# Fitting a minibinder to a CRS1/YhbY domain

The surface this binder covers is built from helices, strands and loops, with lysines and arginines set among hydrophobic side chains. It belongs to a CRS1/YhbY domain protein from *Candidatus* Kinetoplastibacterium.

Target sequence: MYNTKNTETKNQKHNKLKITSHKLKPIVTISYKGFTLPVHKEIDVALKAHELIKIKINKKEKIEREEIINKICNDLNCTLIKSIGRIIVIYRENIE

Starting binder, 86 residues: SNAGFKPTLADIEKLREWAEAANNNDTDRQDEISDNPRISRAFRKIGEEYAKEYGKEDQDPEDVGQEAVVYNFPEVMARLYKEAQQ

Predicted complex (target, then binder):
């Protein structure tokens, strides 16, 4: 929905996302079973509901975590906002 | 175990470098620093200290400690410097 004020700047939106992400608990955990189709659907539903979500990727190996992050962002057309160890914050704006 | 772990000034400097990497979303640098068992122990110790305070006792203490270093940096560093002086 278009807002006639259009008061939020790029920096204000970025800061809002960073502040909001700190308060989040992980809403989806990717287990040792990996990035399965049910997990893919769960993340998509969460992005539609919340736009900004925190995910824990419970994989010990860095390469596996990086592959999962890349696949999530590519498949779900979302943006990586923050990566802190095994926890990531991703964002997808709901336009319509 | 994390009981008896005492941070050194070198440990604190590495945690500062790690926090900078996290703020830049530099995952390669984060992992390079955190793969050191001594630094991993530091994160777990910090996480155990913060978990009760922030109601995150159901989370992996290493995750809690890493987030604390990013989001509560001044307070975490102050605690670590005090411990290193003892």
């Amino acid at each position: 929905m278009y807002n006639t004020k259009n008061t939020e700047t790029k920096n204000q939106k970025h800061n809002k996302l960073k502040i909001t992400s700190h308060k989040l608990k992980p809403i989806v955990t990717i287990s040792y079973k990996g990035f399965t189709l049910p997990v893919h659907k769960e993340i998509d539903v969460a992005l539609k509901a919340h736009e900004l979500i925190k995910i824990k990727i419970n994989k010990k190996e860095k390469i596996e975590r990086e592959e999962i992050i890349n696949k999530i962002c590519n498949d779900l057309n979302c943006t990586l906002i923050k990566s802190i160890g095994r926890i990531i914050v991703i964002y997808r704006e709901n336009i319509e | 175990s994390n009981a008896g772990f005492k941070p050194t000034l070198a440990d604190i400097e590495k945690l500062r470098e790690w926090a900078e990497a996290a703020n830049n979303n530099d995952t390669d640098r984060q992992d390079e620093i955190s793969d050191n068992p001594r630094i991993s122990r530091a994160f777990r110790k910090i996480g155990e200290e913060y978990a009760k305070e922030y109601g995150k006792e159901d989370q992996d203490p290493e995750d809690v400690g890493q987030e604390a270093v990013v989001y509560n940096f001044p307070e975490v560093m102050a605690r670590l410097y005090k411990e290193a002086q003892q």

None of these binders has been made or assayed, so all structures and binding effects are predictions. Each variant is compared with its parent, the best design so far. Mutations are always in the binder.

## 1. Positions 56 and 67

What follows from changing lysine 56 to leucine and glutamate 67 to isoleucine?

The pair is predicted to strengthen binding greatly and becomes the parent. In a loop, Leu56 packs against the target's Lys25, where lysine made no lasting contact. In helix 4, Ile67 trades a salt bridge to target Lys54 and contact with Ile84 for packing on Ile87. Either mutation may help by burying nonpolar surface.

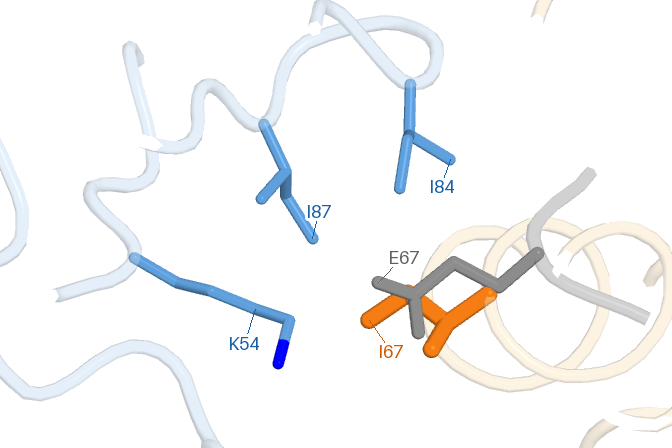
Glutamate 67 (gray) to isoleucine (orange), with target Lys54, Ile84 and Ile87 (blue). In every panel, a dashed line is a polar contact in that particular model; the discussion ignores those that don't recur across predictions.

## 2. Positions 28 and 67

How do aspartate 28 to glutamate and isoleucine 67 to aspartate fare together?

This variant is expected to be a much weaker binder. In helix 2, Glu28 still touches the target's Lys62 but loses the salt bridge. Asp67 pairs with target Lys54 instead of packing on Ile87. Either change could be responsible.

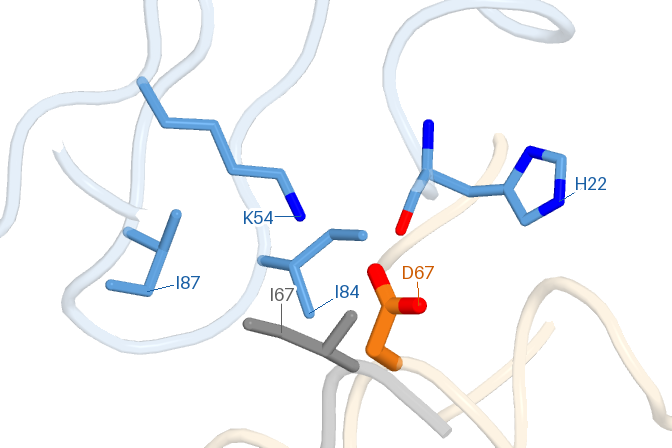
Isoleucine 67 to aspartate, with target Lys54, Ile84 and Ile87.

## 3. Positions 22 and 30

What about alanine 22 to proline with glutamine 30 to phenylalanine?

They are predicted to weaken binding sharply, leaving no reliable pose. Proline may distort helix 1, while phenylalanine cannot supply Gln30's hydrogen bonds to the backbone of target Ser83 and Gly85.

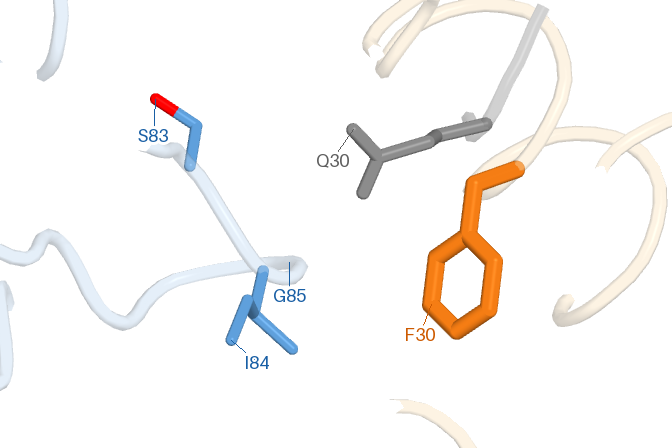
Glutamine 30 to phenylalanine, overlaid on the parent's pose, near target Ser83 and Gly85.

## 4. Position 63

What does aspartate 63 to tryptophan do?

A far weaker binder is expected, and its placement is uncertain. Asp63, in helix 4, forms a salt bridge with target Lys56 and packs on Ile87. Tryptophan removes the charge and probably crowds the site.

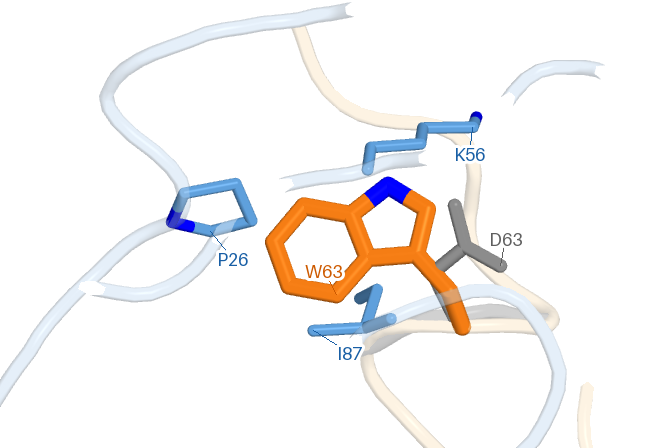
Aspartate 63 to tryptophan, overlaid on the parent's pose, near target Lys56 and Ile87.

## 5. Positions 60 and 70

How does aspartate 60 to tyrosine work out with valine 70 to methionine?

The combination is predicted to weaken binding severely, with no trustworthy pose. Loop residue Asp60 only grazes target Lys56, while Val70 rests on Ile84. Either larger replacement might disturb the fit.

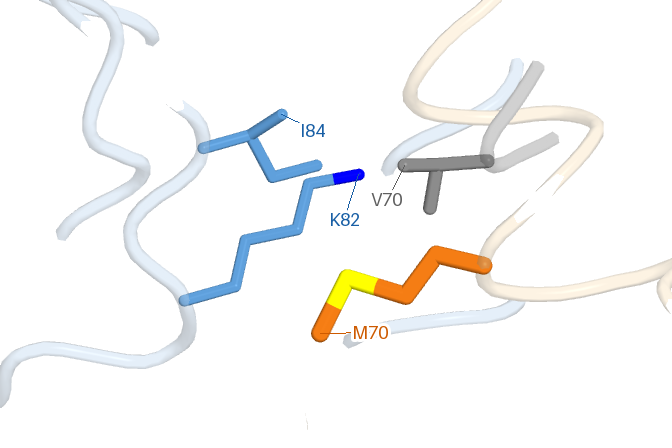
Valine 70 to methionine, with target Lys82 and Ile84.

## 6. Position 59

What is the effect of glutamine 59 to tryptophan?

It is predicted to weaken binding greatly. Where this loop glutamine brushed target Pro26, tryptophan packs on Lys56 and Ile87. However, the binder's Leu56 and Asp63 both lose packing, suggesting that the ring displaces useful neighbours.

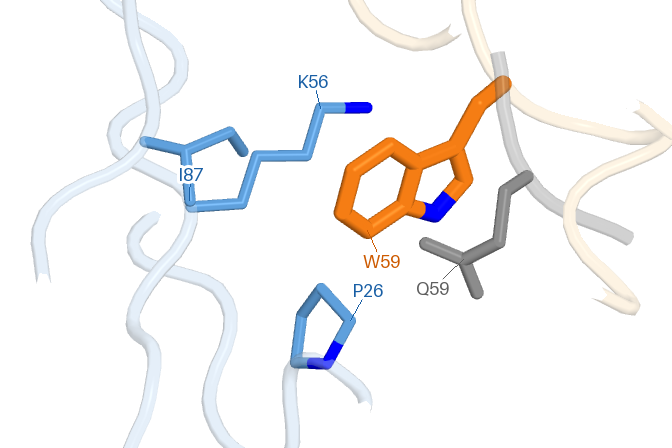
Glutamine 59 to tryptophan, with target Pro26, Lys56 and Ile87.

## 7. Positions 31 and 70

What if aspartate 31 to arginine accompanies valine 70 to methionine?

The result is expected to be a much weaker binder, without a dependable pose. Arginine reverses the charge that paired Asp31 with target Arg65, plausibly causing repulsion, although Met70 could also be at fault.

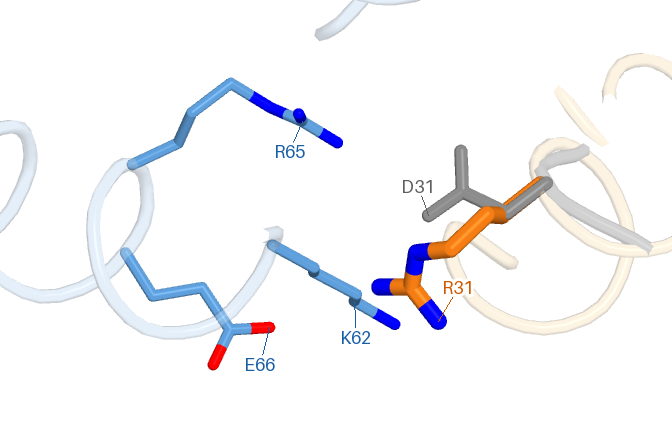
Aspartate 31 to arginine, overlaid on the parent's pose, near target Lys62 and Arg65.

## 8. Positions 18 and 60

How does the binder respond to tryptophan 18 to leucine plus aspartate 60 to tyrosine?

These mutations are predicted to weaken binding drastically, and no convincing pose emerges. Trp18, in helix 1, only skims target Ile84 and Gly85, and Asp60 skims Lys56, so the contacts explain little.

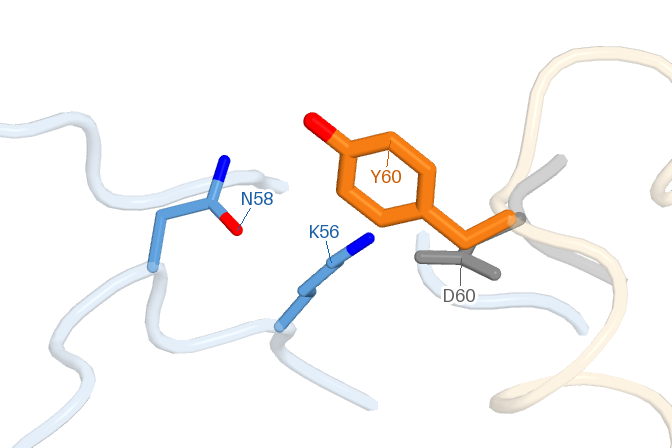
Aspartate 60 to tyrosine, overlaid on the parent's pose, near target Lys56 and Asn58.

## 9. Position 55

What comes of glycine 55 to leucine?

This variant is expected to be a stronger binder and is carried forward. Glycine had no steady partner, whereas leucine just reaches target Leu17, and the binder's Tyr50 gains packing on Leu24. Wider hydrophobic coverage may outweigh Gln30's lost hydrogen bond to target Gly85.

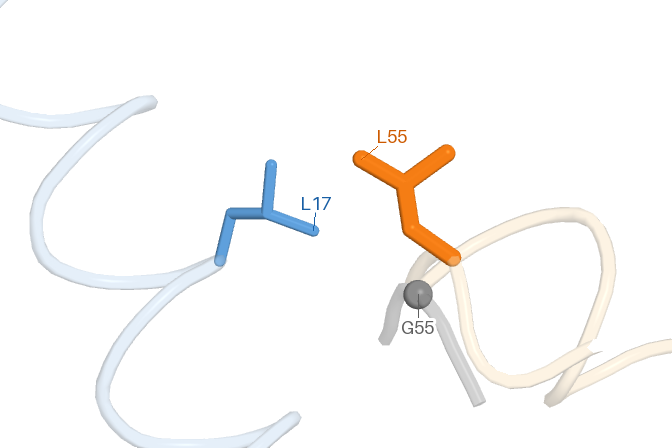
Glycine 55 to leucine, with the parent overlaid on the new pose, near target Leu17.

## 10. Position 67

How does isoleucine 67 to methionine compare?

It is predicted to strengthen binding, giving a new parent. Methionine keeps isoleucine's current contacts with target Leu24, Lys54 and Ile87 and adds Ile84, probably because its longer, flexible chain fills the site better. The binder's Gln30 also regains its bond to Gly85.

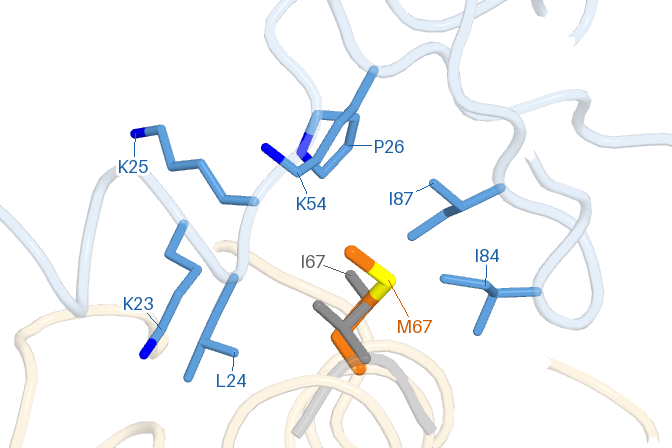
Isoleucine 67 to methionine, with target Leu24, Lys54, Ile84 and Ile87.

## 11. Position 67

And methionine 67 to threonine?

A much weaker binder is expected. Threonine retains target Leu24 but loses Lys54, Ile84 and Ile87. It seems too short and polar for this hydrophobic site.

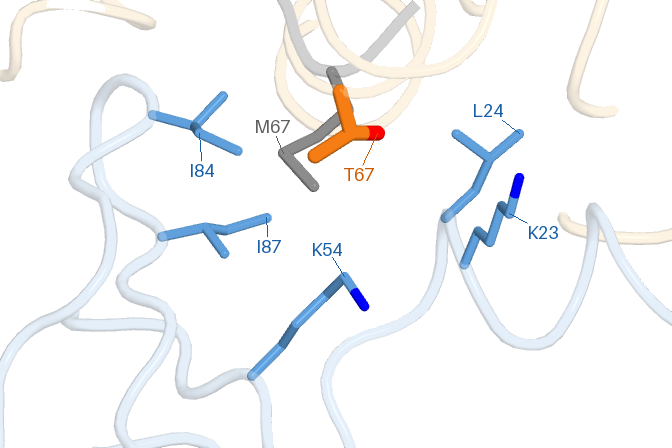
Methionine 67 to threonine, with target Leu24, Lys54, Ile84 and Ile87.

## 12. Position 53

What happens with glutamate 53 to aspartate?

The mutation is predicted to weaken binding. Both side chains, in helix 3, hardly touch target Leu17, so the effect is probably indirect. The binder's Leu55 loses its packing on Leu17, and Asn72 its hydrogen bond to target Lys23.

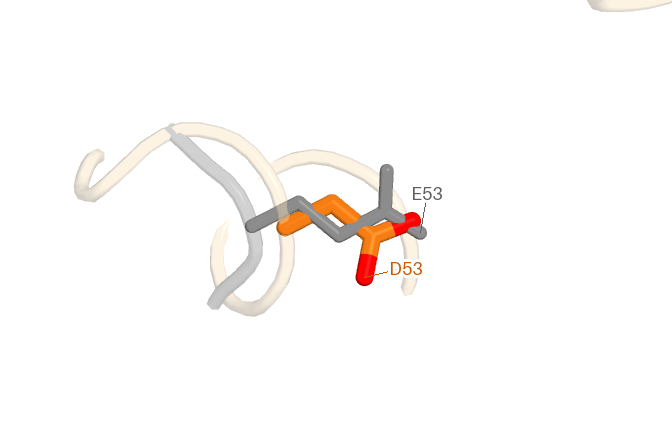
Glutamate 53 to aspartate, with no target residue close enough to draw.

## 13. Positions 55 and 66

What results from leucine 55 to glycine with glutamine 66 to alanine?

This variant is expected to be a weaker binder. Glycine gives up packing on target Leu17, and alanine drops faint contacts with Gly85 and Arg86. The loss fits leucine's earlier benefit, though Ala66 may contribute.

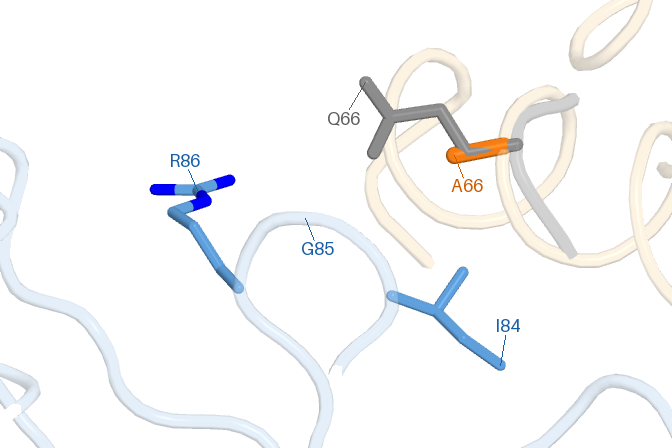
Glutamine 66 to alanine, with target Ile84, Gly85 and Arg86.

## 14. Positions 25 and 60

How do asparagine 25 to leucine and aspartate 60 to lysine perform?

Together they are predicted to weaken binding substantially. Leu25, in a loop, replaces hydrogen bonds to the backbone of target Ile81 and Ser83 with packing. Asp60 now pairs with target Arg86, so lysine sets like charges together, and the binder's Asp63 loses Arg86 too. Repulsion is a plausible but unisolated cause.

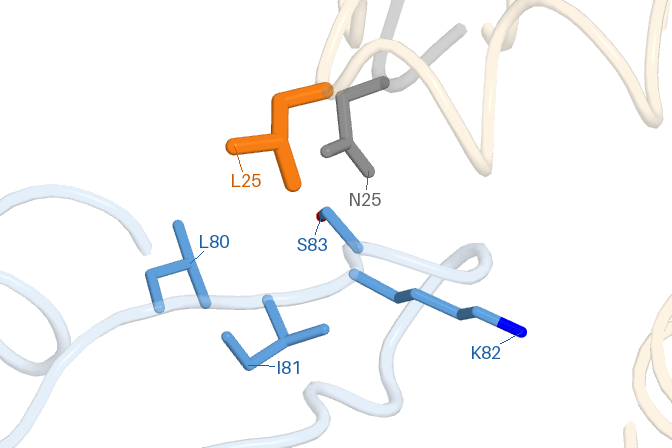
Asparagine 25 to leucine, with target Leu80, Ile81, Lys82 and Ser83.

## 15. Positions 25 and 72

What about asparagine 25 to glycine with asparagine 72 to methionine?

The variant is expected to be a stronger binder and becomes the parent. Gly25 makes no lasting contact, so asparagine's hydrogen bonds appear dispensable. In helix 4, Met72 exchanges a hydrogen bond to target Lys23 for packing on Thr20. Either that packing or a freer loop could explain the gain.

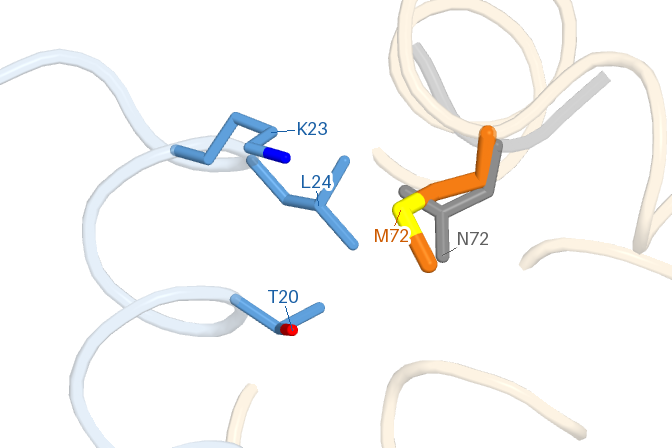
Asparagine 72 to methionine, with target Thr20, Lys23 and Leu24.

## 16. Positions 28 and 55

What do aspartate 28 to tyrosine and leucine 55 to isoleucine bring?

They are predicted to weaken binding greatly. Tyr28 forfeits the salt bridge to target Lys62, and Ile55 leaves Leu17, only brushing Lys16. Both losses may matter.

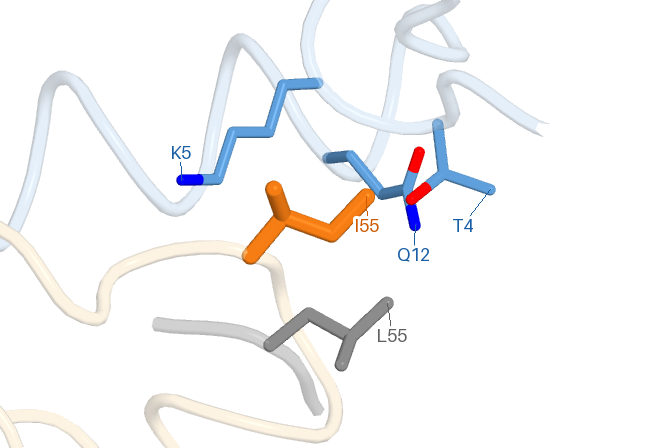
Leucine 55 to isoleucine, with the parent overlaid on the new pose, near target Thr4, Lys5 and Gln12.

## 17. Position 60

Where does aspartate 60 to glutamate lead?

Predicted binding is essentially unchanged, and the parent stays. Glutamate keeps the charge but only grazes target Lys56 and Arg86, so aspartate's salt bridge to Arg86 seems nonessential.

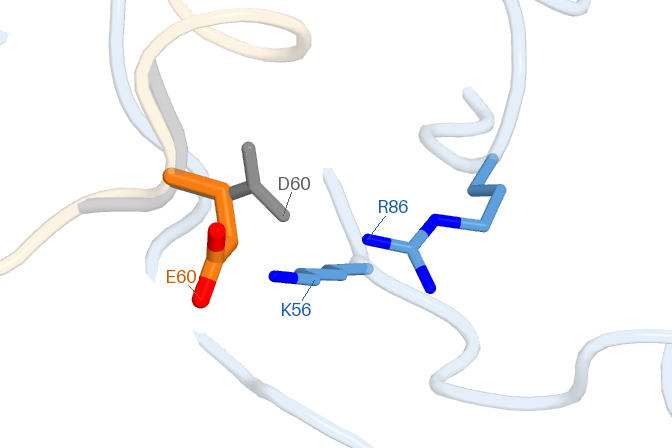
Aspartate 60 to glutamate, with target Lys56 and Arg86.

## 18. Position 22

How does alanine 22 to glutamine turn out?

A weaker binder is expected. Alanine lightly touched target Lys82 and Ser83; glutamine hydrogen-bonds to the Ser83 backbone. Yet the binder's Asn23, Thr27 and Gln30 lose bonds to Lys82, Lys62 and Ser83 respectively, suggesting that the larger side chain disrupts this network.

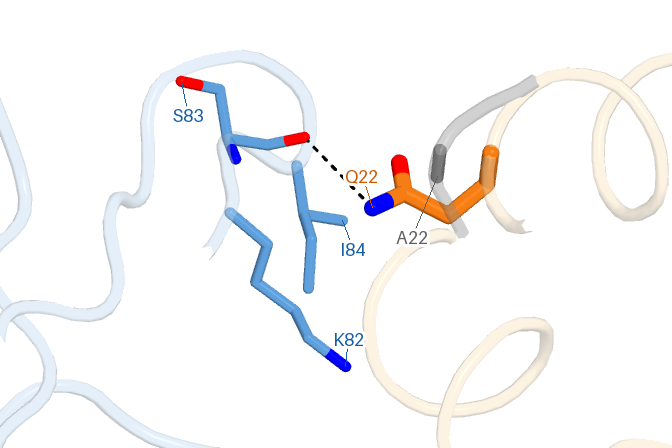
Alanine 22 to glutamine, with target Lys82, Ser83 and Ile84.

## 19. Position 28

What does aspartate 28 to serine do?

It is predicted to weaken binding sharply, leaving the pose unresolved. Uncharged serine cannot form the salt bridge to target Lys62. That bridge is also absent with glutamate and tyrosine, so it is probably an anchor.

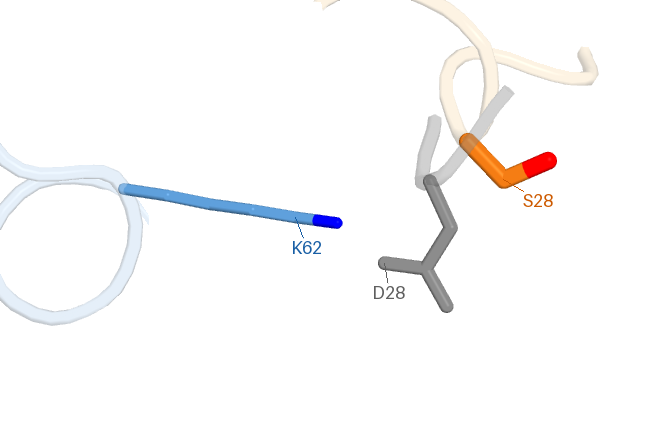
Aspartate 28 to serine, overlaid on the parent's pose, near target Lys62.

## What the target wants

The best design is variant 15, expected to be a far stronger binder than the start. It carries the new residues Gly25, Leu55, Leu56, Met67 and Met72.

Final binder: SNAGFKPTLADIEKLREWAEAANNGDTDRQDEISDNPRISRAFRKIGEEYAKEYLLEDQDPEDVGQMAVVYMFPEVMARLYKEAQQ

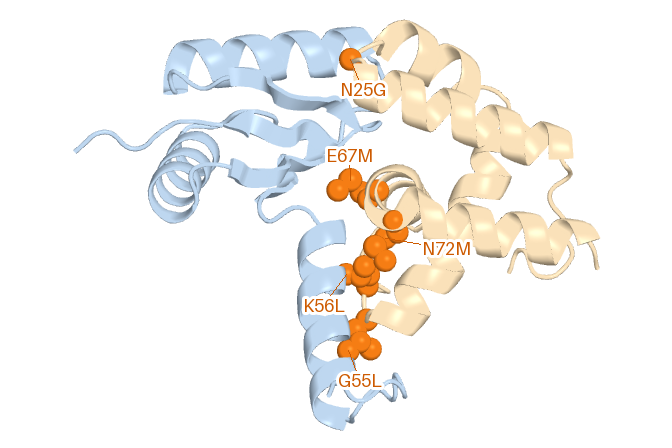
The final complex, with the target pale blue, the binder pale orange and the mutated side chains as orange spheres.

The predictions favor a long hydrophobic side chain at binder position 67, reaching target Leu24, Ile84 and Ile87, and leucine at 55 against Leu17. Leu56 and Met72 extend that packing, though neither is tested alone.

Around this patch, they favor acids facing the target's positive charges: Asp28 at Lys62, and Asp63 at Lys56 and Arg86. Position 60 accepts either acid. A small residue at 22 appears to preserve the hydrogen bonds of the binder's Asn23, Thr27 and Gln30.

The predictions argue against short polar residues at 67, tryptophan at 59 or 63, shortening Glu53 and, less certainly, positive charges at 31 or 60. A new contact is a poor bargain when it displaces established ones.